# Designing a minibinder for a bacterial cytidine/deoxycytidylate deaminase

The target is a putative cytidine and deoxycytidylate deaminase zinc-binding protein from Bacteria.

Target sequence: MTDADLHWLRATFDLARRARGRGDTACGSILVDAGGNLLQEGEDTDITQNDVTAHAELNVVREAARHFGPEVLAAATLYTSTEPCAMCAGAIYWAGVRRVVFGASLARLHDVFGHASDGPALLVPCRDVFERGTQRVEVVGPVLEDEAIHLHGDPPNQPDNPA

Starting binder, the first baseline: SDAIEAFLERAAERFAAAGIEDSEELRNQIRDYVYEVFADSGLSDLELSRAQLRAYRRMQELKAAQ

This is the structural model for those sequences.
């Protein structure tokens, strides 16, 4: 865990805030090469584009693969404000990205918000997806998880203390 | 701004004309040039990183058109 990792991860939080302010899911992602150069940034656009696959991570790796070859991507790090779901973990894997740093875990988000939600949840940890690949993916996270959780809103209030 | 965008276009043209092989070192050189020029601009580190990426991507476009 480096100062550079914290810098880029916090930058994804700004992207997540922008996505939420627009009415999309609160997730932002940033891809950085081995030398610390920005390769791509992205936000969730799933709701505003009416595209269930338009998650921040998928948007980033789809675009980055059009501009950078496999050796660049294999040495890059993907920073994302929320743990990649199984779809995005698959996209990251096939893009050839081999290091991922995430903020809030899917499990913690579900603990905090999921019981009040009527939508589906896909709670496969991204590590479970990557561990079944033939190529190693290094995963760092959760990092700054309390801050990252709040990107999705204030946690639901507990009921008044009746007893 | 218009001035920043004009500079980034000129930087992209300069690096495209230099014939330097596309690599991490080229991205580093573009970054260093952008950071040096805008050192006193008040741009954030993230804004400088976006400027570097814009210049680099534009350089790639110019080289592909050659």
């Amino acid at each position: 865990m480096t100062d550079a990792d914290l810098h880029w991860l916090r930058a994804t939080f700004d992207l997540a805030r922008r996505a939420r302010g627009r009415g999309d899911t609160a997730c932002g992602s940033i891809l950085v090469d081995a030398g610390g150069n920005l390769l791509q940034e992205g936000e969730d656009t799933d709701i505003t584009q009416n595209d269930v696959t338009a998650h921040a991570e998928l948007n980033v790796v789809r675009e980055a693969a059009r501009h950078f070859g496999p050796e660049v991507l294999a040495a890059a790090t993907l920073y994302t404000s929320t743990e990649p779901c199984a779809m995005c973990a698959g996209a990251i894997y096939w893009a050839g990205v081999r290091r991922v740093v995430f903020g809030a875990s899917l499990a913690r988000l579900h603990d905090v918000f999921g019981h009040a939600s009527d939508g589906p949840a896909l709670l496969v940890p991204c590590r479970d997806v990557f561990e079944r690949g033939t190529q190693r993916v290094e995963v760092v996270g959760p990092v700054l998880e309390d801050e990252a959780i709040h990107l999705h809103g204030d946690p639901p209030n507990q009921p008044d203390n009746p007893a | 701004s218009d001035a920043i965008e004009a500079f980034l276009e000129r930087a992209a043209e300069r690096f495209a004309a230099a014939g330097i092989e596309d690599s991490e070192e080229l991205r580093n050189q573009i970054r260093d040039y952008v950071y040096e020029v805008f050192a006193d601009s008040g741009l954030s580190d993230l804004e400088l990183s976006r400027a570097q990426l814009r210049a680099y991507r534009r350089m790639q476009e110019l080289k592909a058109a050659q």

Structures and outcomes alike are computed by a structure prediction model, and no experiment has checked them.

## Helix 3 along the target's strands and H67

R50 sits on the binder's third helix. It forms a salt bridge with the target's E41 and lies against it, with the target's like-charged R18 nearby. R50K keeps the positive charge on a different side chain. Could the binder attach to the target better with R50K than before?

Prediction: No, it is expected to attach less well. K50 shows the same contacts as R50, including the salt bridge to E41 and the closeness to R18, so the contacts don't explain the drop. A variant becomes the new baseline only when it is predicted to bind better, so R50 stays.

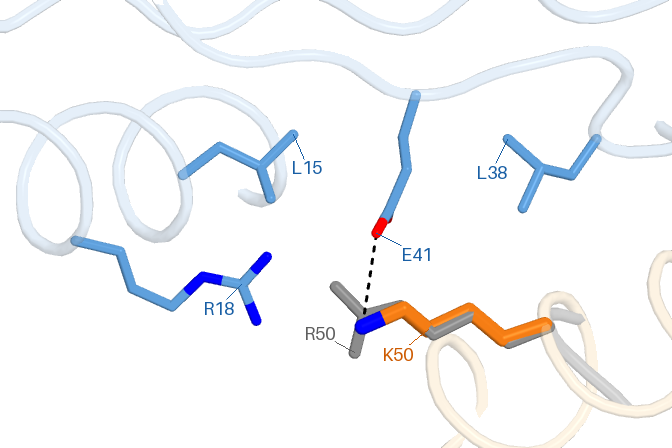
R50K in close-up, with the old side chain in gray, the new one in orange and target residues including R18 and E41 in blue. Only one of the repeated predictions is pictured each time, with dashes for its possible hydrogen bonds; some don't hold up in repeat predictions, and the text doesn't count them.

Further along the same helix, the binder's Y56 rests on the target's F68. Its neighbor R57 hydrogen-bonds to Q40 and to the backbone of L39, and lies against H67. Does Y56P + R57L make the association less stable?

Prediction: Yes, much less stable. The model finds no placement of this variant that can be trusted, so there are no new contacts to read. Proline tends to disrupt helices and leucine cannot replace arginine's hydrogen bonds, so either substitution could be responsible.

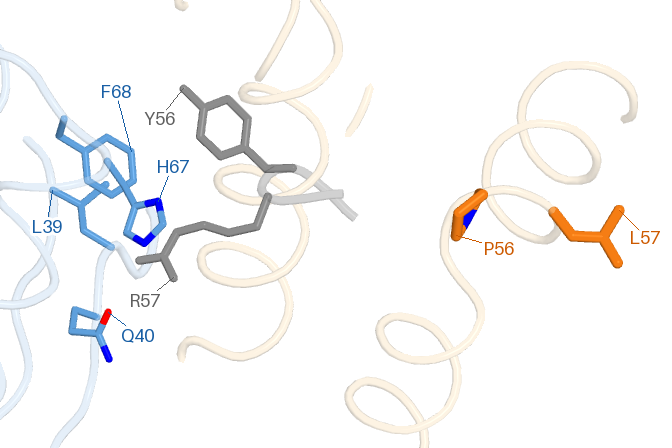
Y56P + R57L laid onto the earlier design's pose, near the target's L39, Q40, H67 and F68.

The binder's S49 is a small residue touching L38, in a loop of the target. S49M puts a longer, greasy side chain there. What happens to binding of the target when the binder carries S49M?

Prediction: Binding probably deteriorates sharply. Again the modelled placement is too uncertain to interpret. One plausible reason is size: methionine may need more room than serine has here.

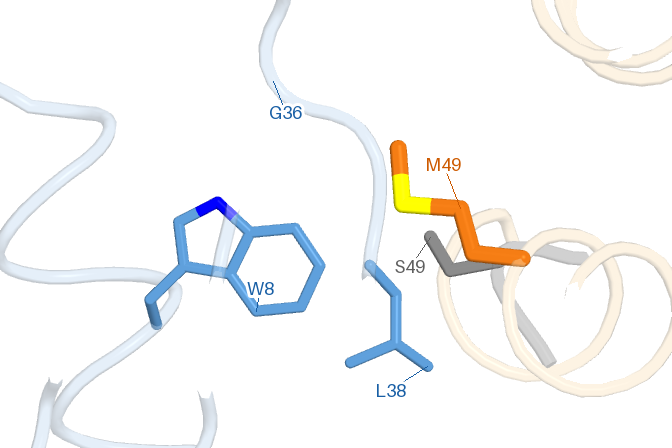
S49M in close-up, near the target's W8, G36 and L38.

R57 can also be changed alone. In the baseline it reaches Q40, the backbone of L39 and the face of H67. R57N swaps it for a shorter, uncharged but still polar residue. Is the R57N variant predicted to bind the target more strongly?

Prediction: No, it appears to bind far more weakly. N57 makes no lasting contact with the target. Asparagine can hydrogen-bond, but it is probably too short to do arginine's work from this position.

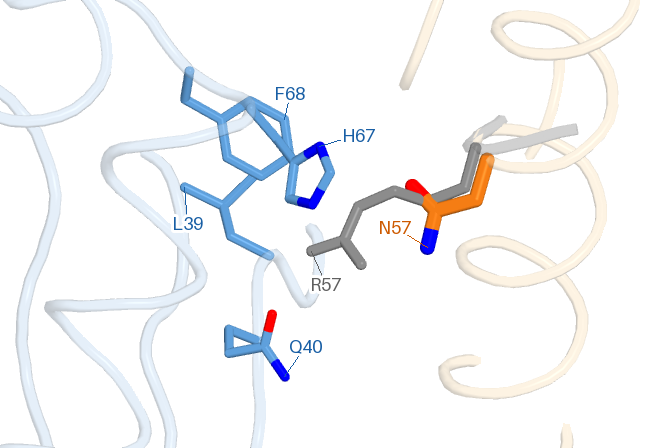
R57N in close-up, near the target's L39, Q40, H67 and F68.

Back at position 49, S49Y replaces the small serine beside the target's L38 with a large aromatic residue. Would this variant hold the target better than the baseline does?

Prediction: No, it is expected to hold the target much less well. Y49 does touch more of the target, reaching H7 and W8 as well as L38, but the binder's L46 loses its contact with A11. The bulk of tyrosine may disturb the neighboring fit, so that extra contact at one position doesn't pay overall.

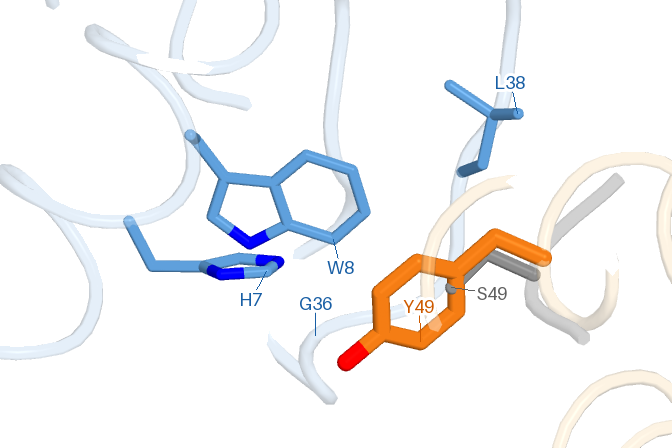
S49Y in close-up, near the target's H7, W8 and L38.

The next variant changes two residues one helical turn apart. Y56 rests on the target's F68, and Q60 hydrogen-bonds to the backbone of H67. Does Y56W + Q60F weaken the association?

Prediction: Yes, the complex is expected to be much less stable. W56 covers both F68 and H67, while F60 finds no lasting partner. Phenylalanine's side chain cannot make the hydrogen bond that glutamine made, which may contribute, but the pair was tried together and the blame can't be assigned.

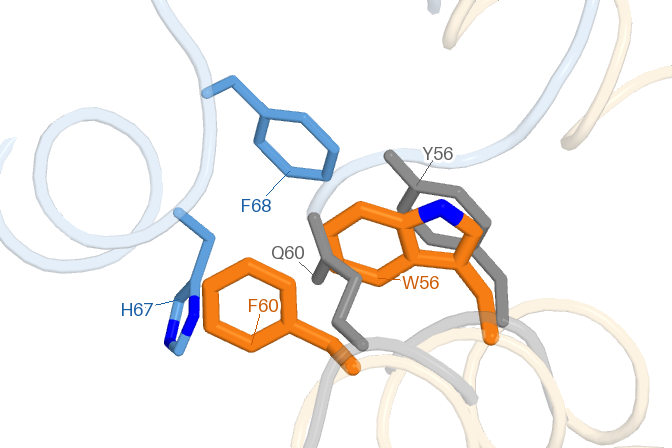
Y56W + Q60F in close-up, near the target's H67 and F68.

Q52 has only glancing contact with the target's N37 and L38. Q52A trims it to a small, nonpolar side chain. How does binding fare when the binder carries Q52A?

Prediction: Binding probably deteriorates badly. The model no longer gives a dependable placement, so the loss can't be traced to a particular contact. The baseline contacts at Q52 are too slight to explain so large a drop.

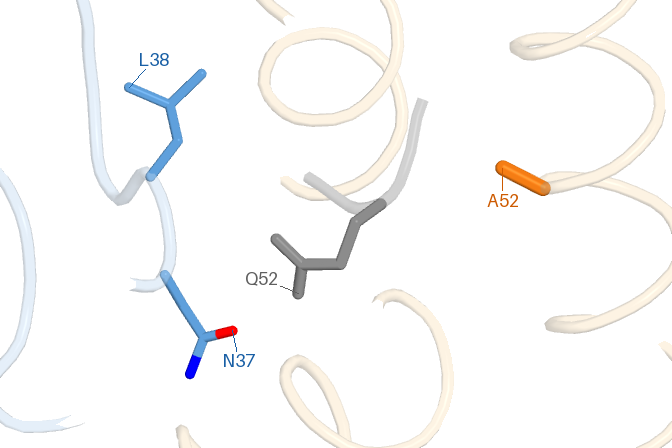
Q52A laid onto the earlier design's pose, near the target's N37 and L38.

## The D33 loop and the E41 strand

On the binder's second helix, E24 lies against the target's D33, A34 and G35 and hydrogen-bonds to the backbone of G35. It also places a negative charge close to D33, which is negative too. E24Q keeps much the same shape without the charge. Is the E24Q variant predicted to bind the target more strongly?

Prediction: Yes, it appears to bind more strongly. Q24 now hydrogen-bonds to D33, although the contacts with A34 and G35 drop away. The likely reason is that a repelling pair of charges has become a compatible polar pair. The baseline now carries E24Q.

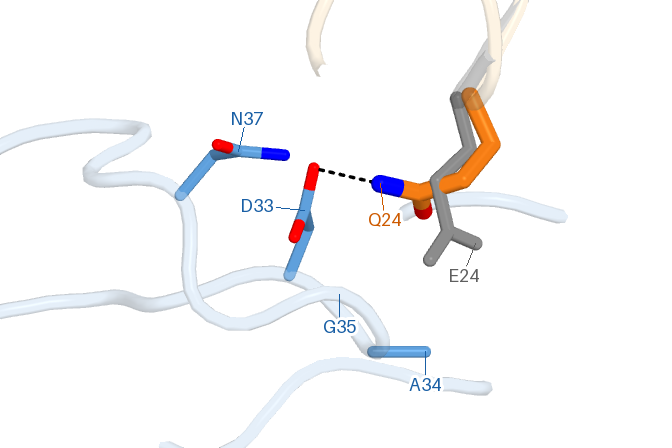
E24Q in close-up, near the target's D33, A34 and G35.

Position 50 comes up again, now in the new baseline. R50 still pairs with the target's E41 beside R18. R50Y gives up the positive charge for an aromatic ring. Does the binder grip the target better after R50Y?

Prediction: No, the grip is expected to be much poorer. Y50 lies against L38 and E41, and the binder's S49 gains contact with W8. The salt bridge to E41 is gone, though, and tyrosine's added surface probably doesn't make up for it.

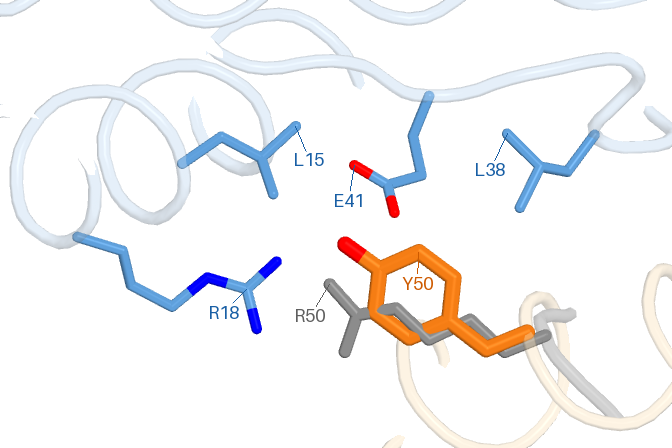
R50Y in close-up, near the target's L38, E41 and R18.

The baseline's Q24 hydrogen-bonds to the target's D33. Q24F offers this loop a large, greasy ring instead. Does Q24F make the binder–target association less stable?

Prediction: Yes, somewhat less stable. F24 rests on A34 and G35 but loses the hydrogen bond to D33. A greasy side chain probably suits the surroundings of a charged aspartate less well than a polar one.

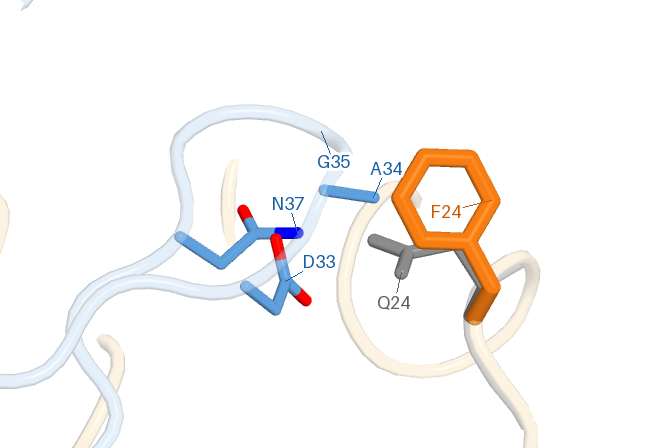
Q24F in close-up, near the target's D33, A34 and G35.

## From F68 across to N37

Y56 lies on the target's F68. Y56D, tried alone, replaces that aromatic residue with a small, negatively charged one. What happens to binding of the target when the binder carries Y56D?

Prediction: Binding probably stays level, and the baseline keeps Y56. D56 has only slight contact with F68, and the binder's Q60 loses its hydrogen bond to the backbone of H67. Meanwhile R27 leans on L39 and Q52 hydrogen-bonds to the backbone of L38. These gains may offset the losses.

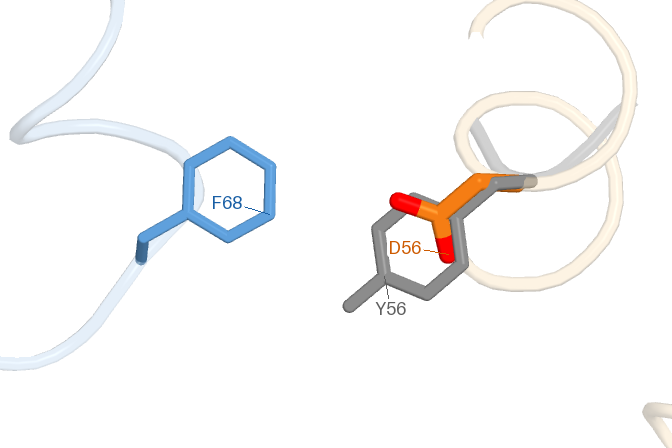
Y56D in close-up, near the target's F68.

R31, on helix 2, hydrogen-bonds to the backbone of the target's G35. R31V exchanges this long, charged side chain for a short, greasy one. Would the R31V variant be expected to bind more strongly?

Prediction: No, it appears to bind more weakly. V31 only brushes N37. The binder's N28 loses its hydrogen bond to N37, and L46 its contact with A11. New contacts appear, among them a salt bridge from R57 to E63, but they don't rescue the variant. Valine cannot make the side-chain hydrogen bond that arginine made, a likely part of the cost.

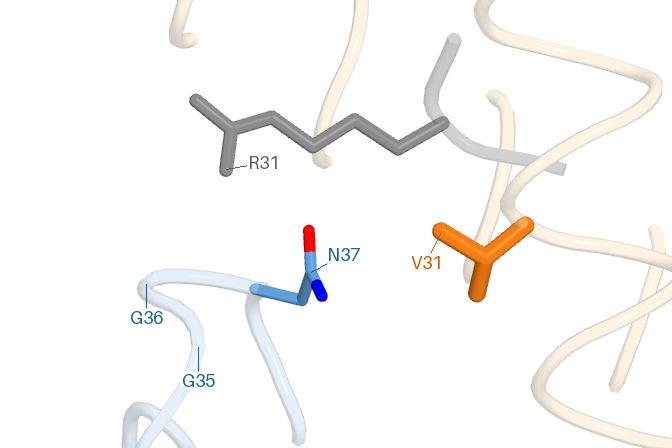
R31V in close-up, near the target's G35, G36 and N37.

N28 hydrogen-bonds to the target's N37, while R31 hydrogen-bonds to the backbone of G35. N28A + R31K removes the first polar group and keeps a positive charge at the second position. Does this pair help the binder attach to the target?

Prediction: No, it is expected to attach much less well. A28 has no steady partner, and K31 makes only light contact with G36 and N37. Q24's hydrogen bond to D33 also disappears, even as R27 settles against L39 and F68. Lost hydrogen bonding is the probable theme, but the two substitutions can't be separated.

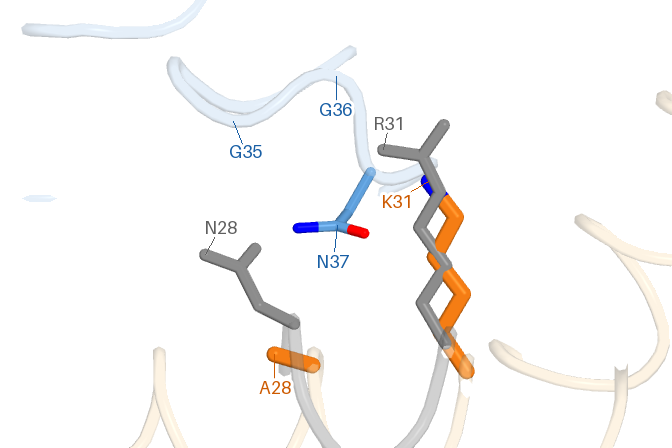
N28A + R31K in close-up, near the target's G35, G36 and N37.

R57 still reaches the target's Q40, H67 and the backbone of L39. R57I puts a branched, greasy side chain in its place. Does R57I make the association less stable?

Prediction: Yes, far less stable. No trustworthy placement emerges, so the new side chain's surroundings can't be described. Isoleucine has neither the charge nor the hydrogen-bonding groups of arginine, which is the likeliest explanation.

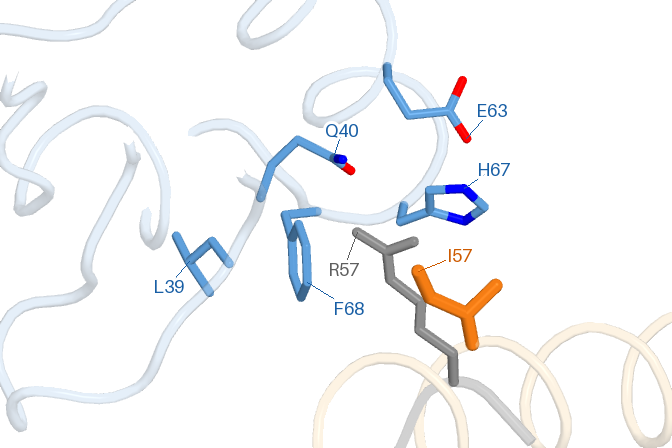
R57I in close-up, near the target's L39, Q40, E63, H67 and F68.

## Helix 2 by V72, helix 3 by E63

S23 has no steady contact with the target. R27, one turn along helix 2, forms a salt bridge with D33 and lies against V72. S23Q + R27L lengthens the first side chain and makes the second greasy. What does this pair do to binding?

Prediction: Binding probably improves. Q23 hydrogen-bonds to the backbone of H67 and G69 and touches F68 and V72. L27 trades the salt bridge for contact with N37, L39 and F68. Elsewhere, Q52 engages N37 and R57 pairs with E63. Leucine suits greasy L39 and F68, a plausible benefit, but the two substitutions share the credit. Both join E24Q in the baseline.

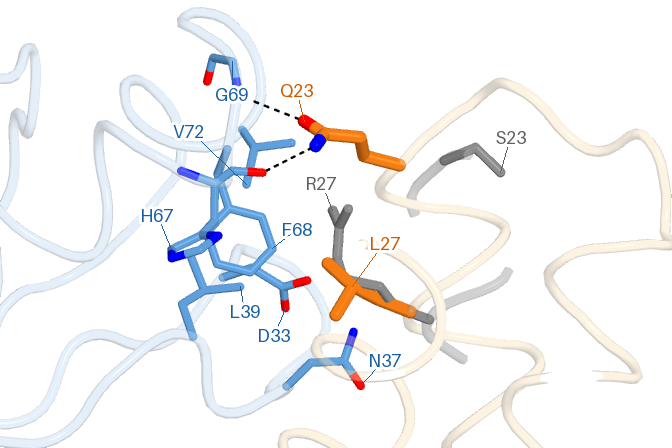
S23Q + R27L in close-up, near the target's L39, H67, F68, G69 and V72.

In this baseline, Y56 rests on the target's F68. R57 forms a salt bridge with E63, hydrogen-bonds to Q40 and the backbone of L39, and lies against H67. Is the Y56L + R57T variant predicted to bind the target more strongly?

Prediction: No, it appears to bind far more weakly. L56 still covers F68, but T57 holds on to nothing. L53 and Q60 pick up contacts with Q40, E41 and H67, without making up the difference. The loss of arginine's charge and reach is a likely factor, though the pair doesn't isolate it.

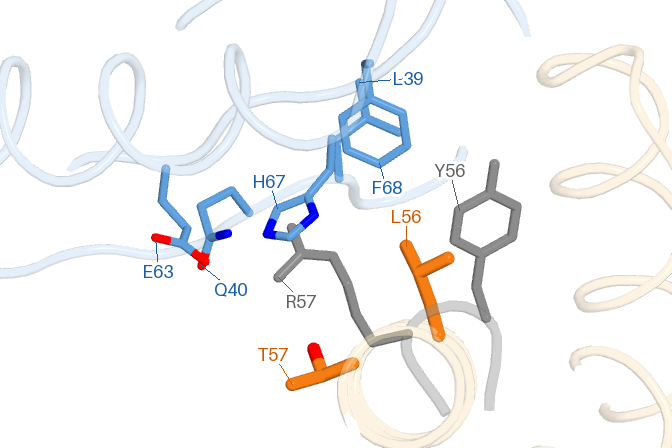
Y56L + R57T in close-up, near the target's L39, Q40, E63, H67 and F68.

L27 now touches the target's N37, L39 and F68, and R57 keeps its bonds to E63, Q40 and the L39 backbone. L27R + R57K restores the original residue at position 27 and tries the other long, positive side chain at 57. Does the binder attach better with this pair?

Prediction: No, it is expected to attach much less well. R27 regains its salt bridge with D33 and touches L39 and V72. K57 keeps Q40 and H67 but loses E63 and the L39 backbone, and Q23 loses its contacts with H67, F68 and G69. Lysine offers fewer hydrogen-bonding groups than arginine, a possible cause, but position 27 changed as well.

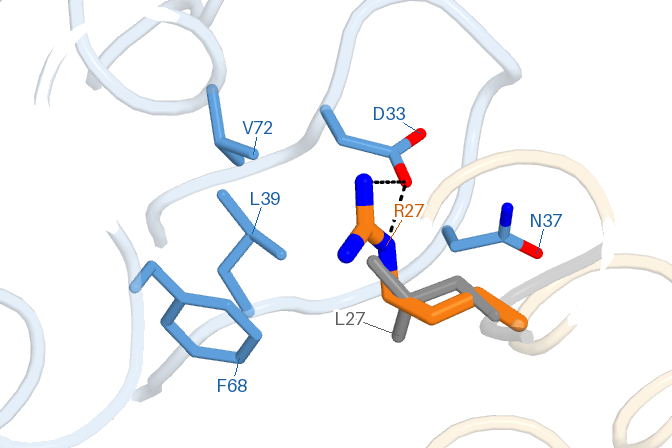
L27R in close-up, near the target's D33, L39, F68 and V72.

S49 still sits beside the target's L38. S49V is a modest increase in size, to a compact greasy residue. Does S49V destabilize the association?

Prediction: Yes, the association is expected to become less stable. V49 touches W8 as well as L38, yet Q52 loses its contacts with N37. Even this smaller gain in bulk may crowd the neighborhood.

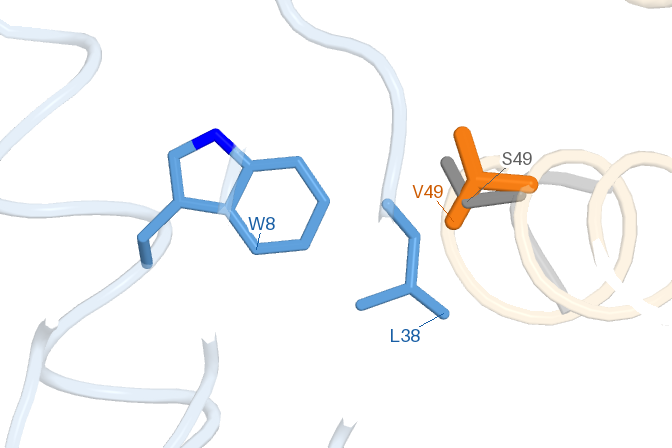
S49V in close-up, near the target's W8 and L38.

## Helix 1, away from the target

F7, on the binder's first helix, makes no steady contact with the target. F7K replaces its greasy ring with a long, positively charged side chain. What happens to binding of the target when the binder carries F7K?

Prediction: Binding probably improves. K7 doesn't touch the target either. Elsewhere, L27 reaches V72, R31 rests on N37, and Q52 exchanges its contacts with N37 for a hydrogen bond to the backbone of L38. How a change at position 7 leads to these shifts isn't clear from the contacts. F7K joins the baseline.

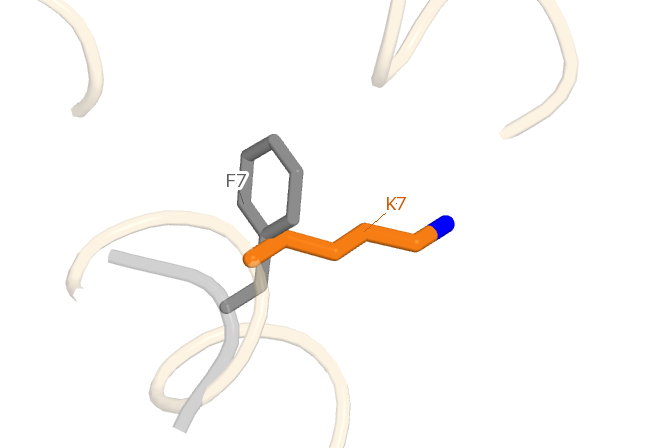
F7K in close-up, with no target residue near enough to be drawn.

## The finished design

The best design overall carries F7K, S23Q, E24Q and R27L. It is predicted to bind far better than the starting binder, through an interface the model places with confidence.

Final binder: SDAIEAKLERAAERFAAAGIEDQQELLNQIRDYVYEVFADSGLSDLELSRAQLRAYRRMQELKAAQ

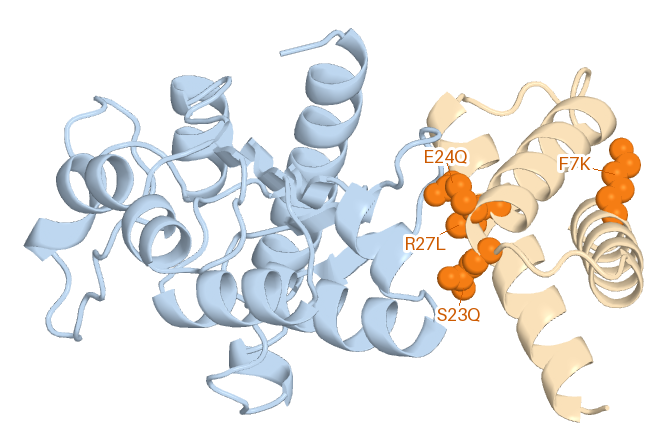
The whole final complex, with the target in pale blue, the binder in pale orange and the side chains that differ from the start as orange spheres.

## What this target wants from a binder

The predictions favor arginine at binder position 57, close to the target's E63 and H67. Asparagine and isoleucine alone are both expected to be very costly, and every pair that removes R57 fares badly too. Arginine is also favored at 50, facing E41: lysine looks worse and tyrosine much worse. At 31, valine weakens the predicted binding, while lysine was tried only alongside N28A.

Near D33, position 24 favors a polar, uncharged side chain. Glutamine is predicted to beat both glutamate, which brings a like charge, and phenylalanine, which brings none of the polarity.

Position 49, beside L38, favors something small. Valine, methionine and tyrosine all lose to serine, even where they touch more of the target. Q52 is also worth keeping, since alanine there is predicted to be very harmful.

Other lessons are looser. Q23 and L27 look good together against the patch formed by L39, F68 and V72, but neither has been tested alone. Y56 seems replaceable, as aspartate does about equally well, and its other substitutions came only in pairs. N28 and Q60 make useful-looking hydrogen bonds, yet they too changed only in company. F7K suggests that positions away from the interface can matter, for reasons the contacts don't show.

What the predictions advise against is bulk at 49, a negative charge beside D33, and the loss of the arginines at 50 and 57. One untested spot remains: the binder's D22 sits near the target's E71, another pair of like charges.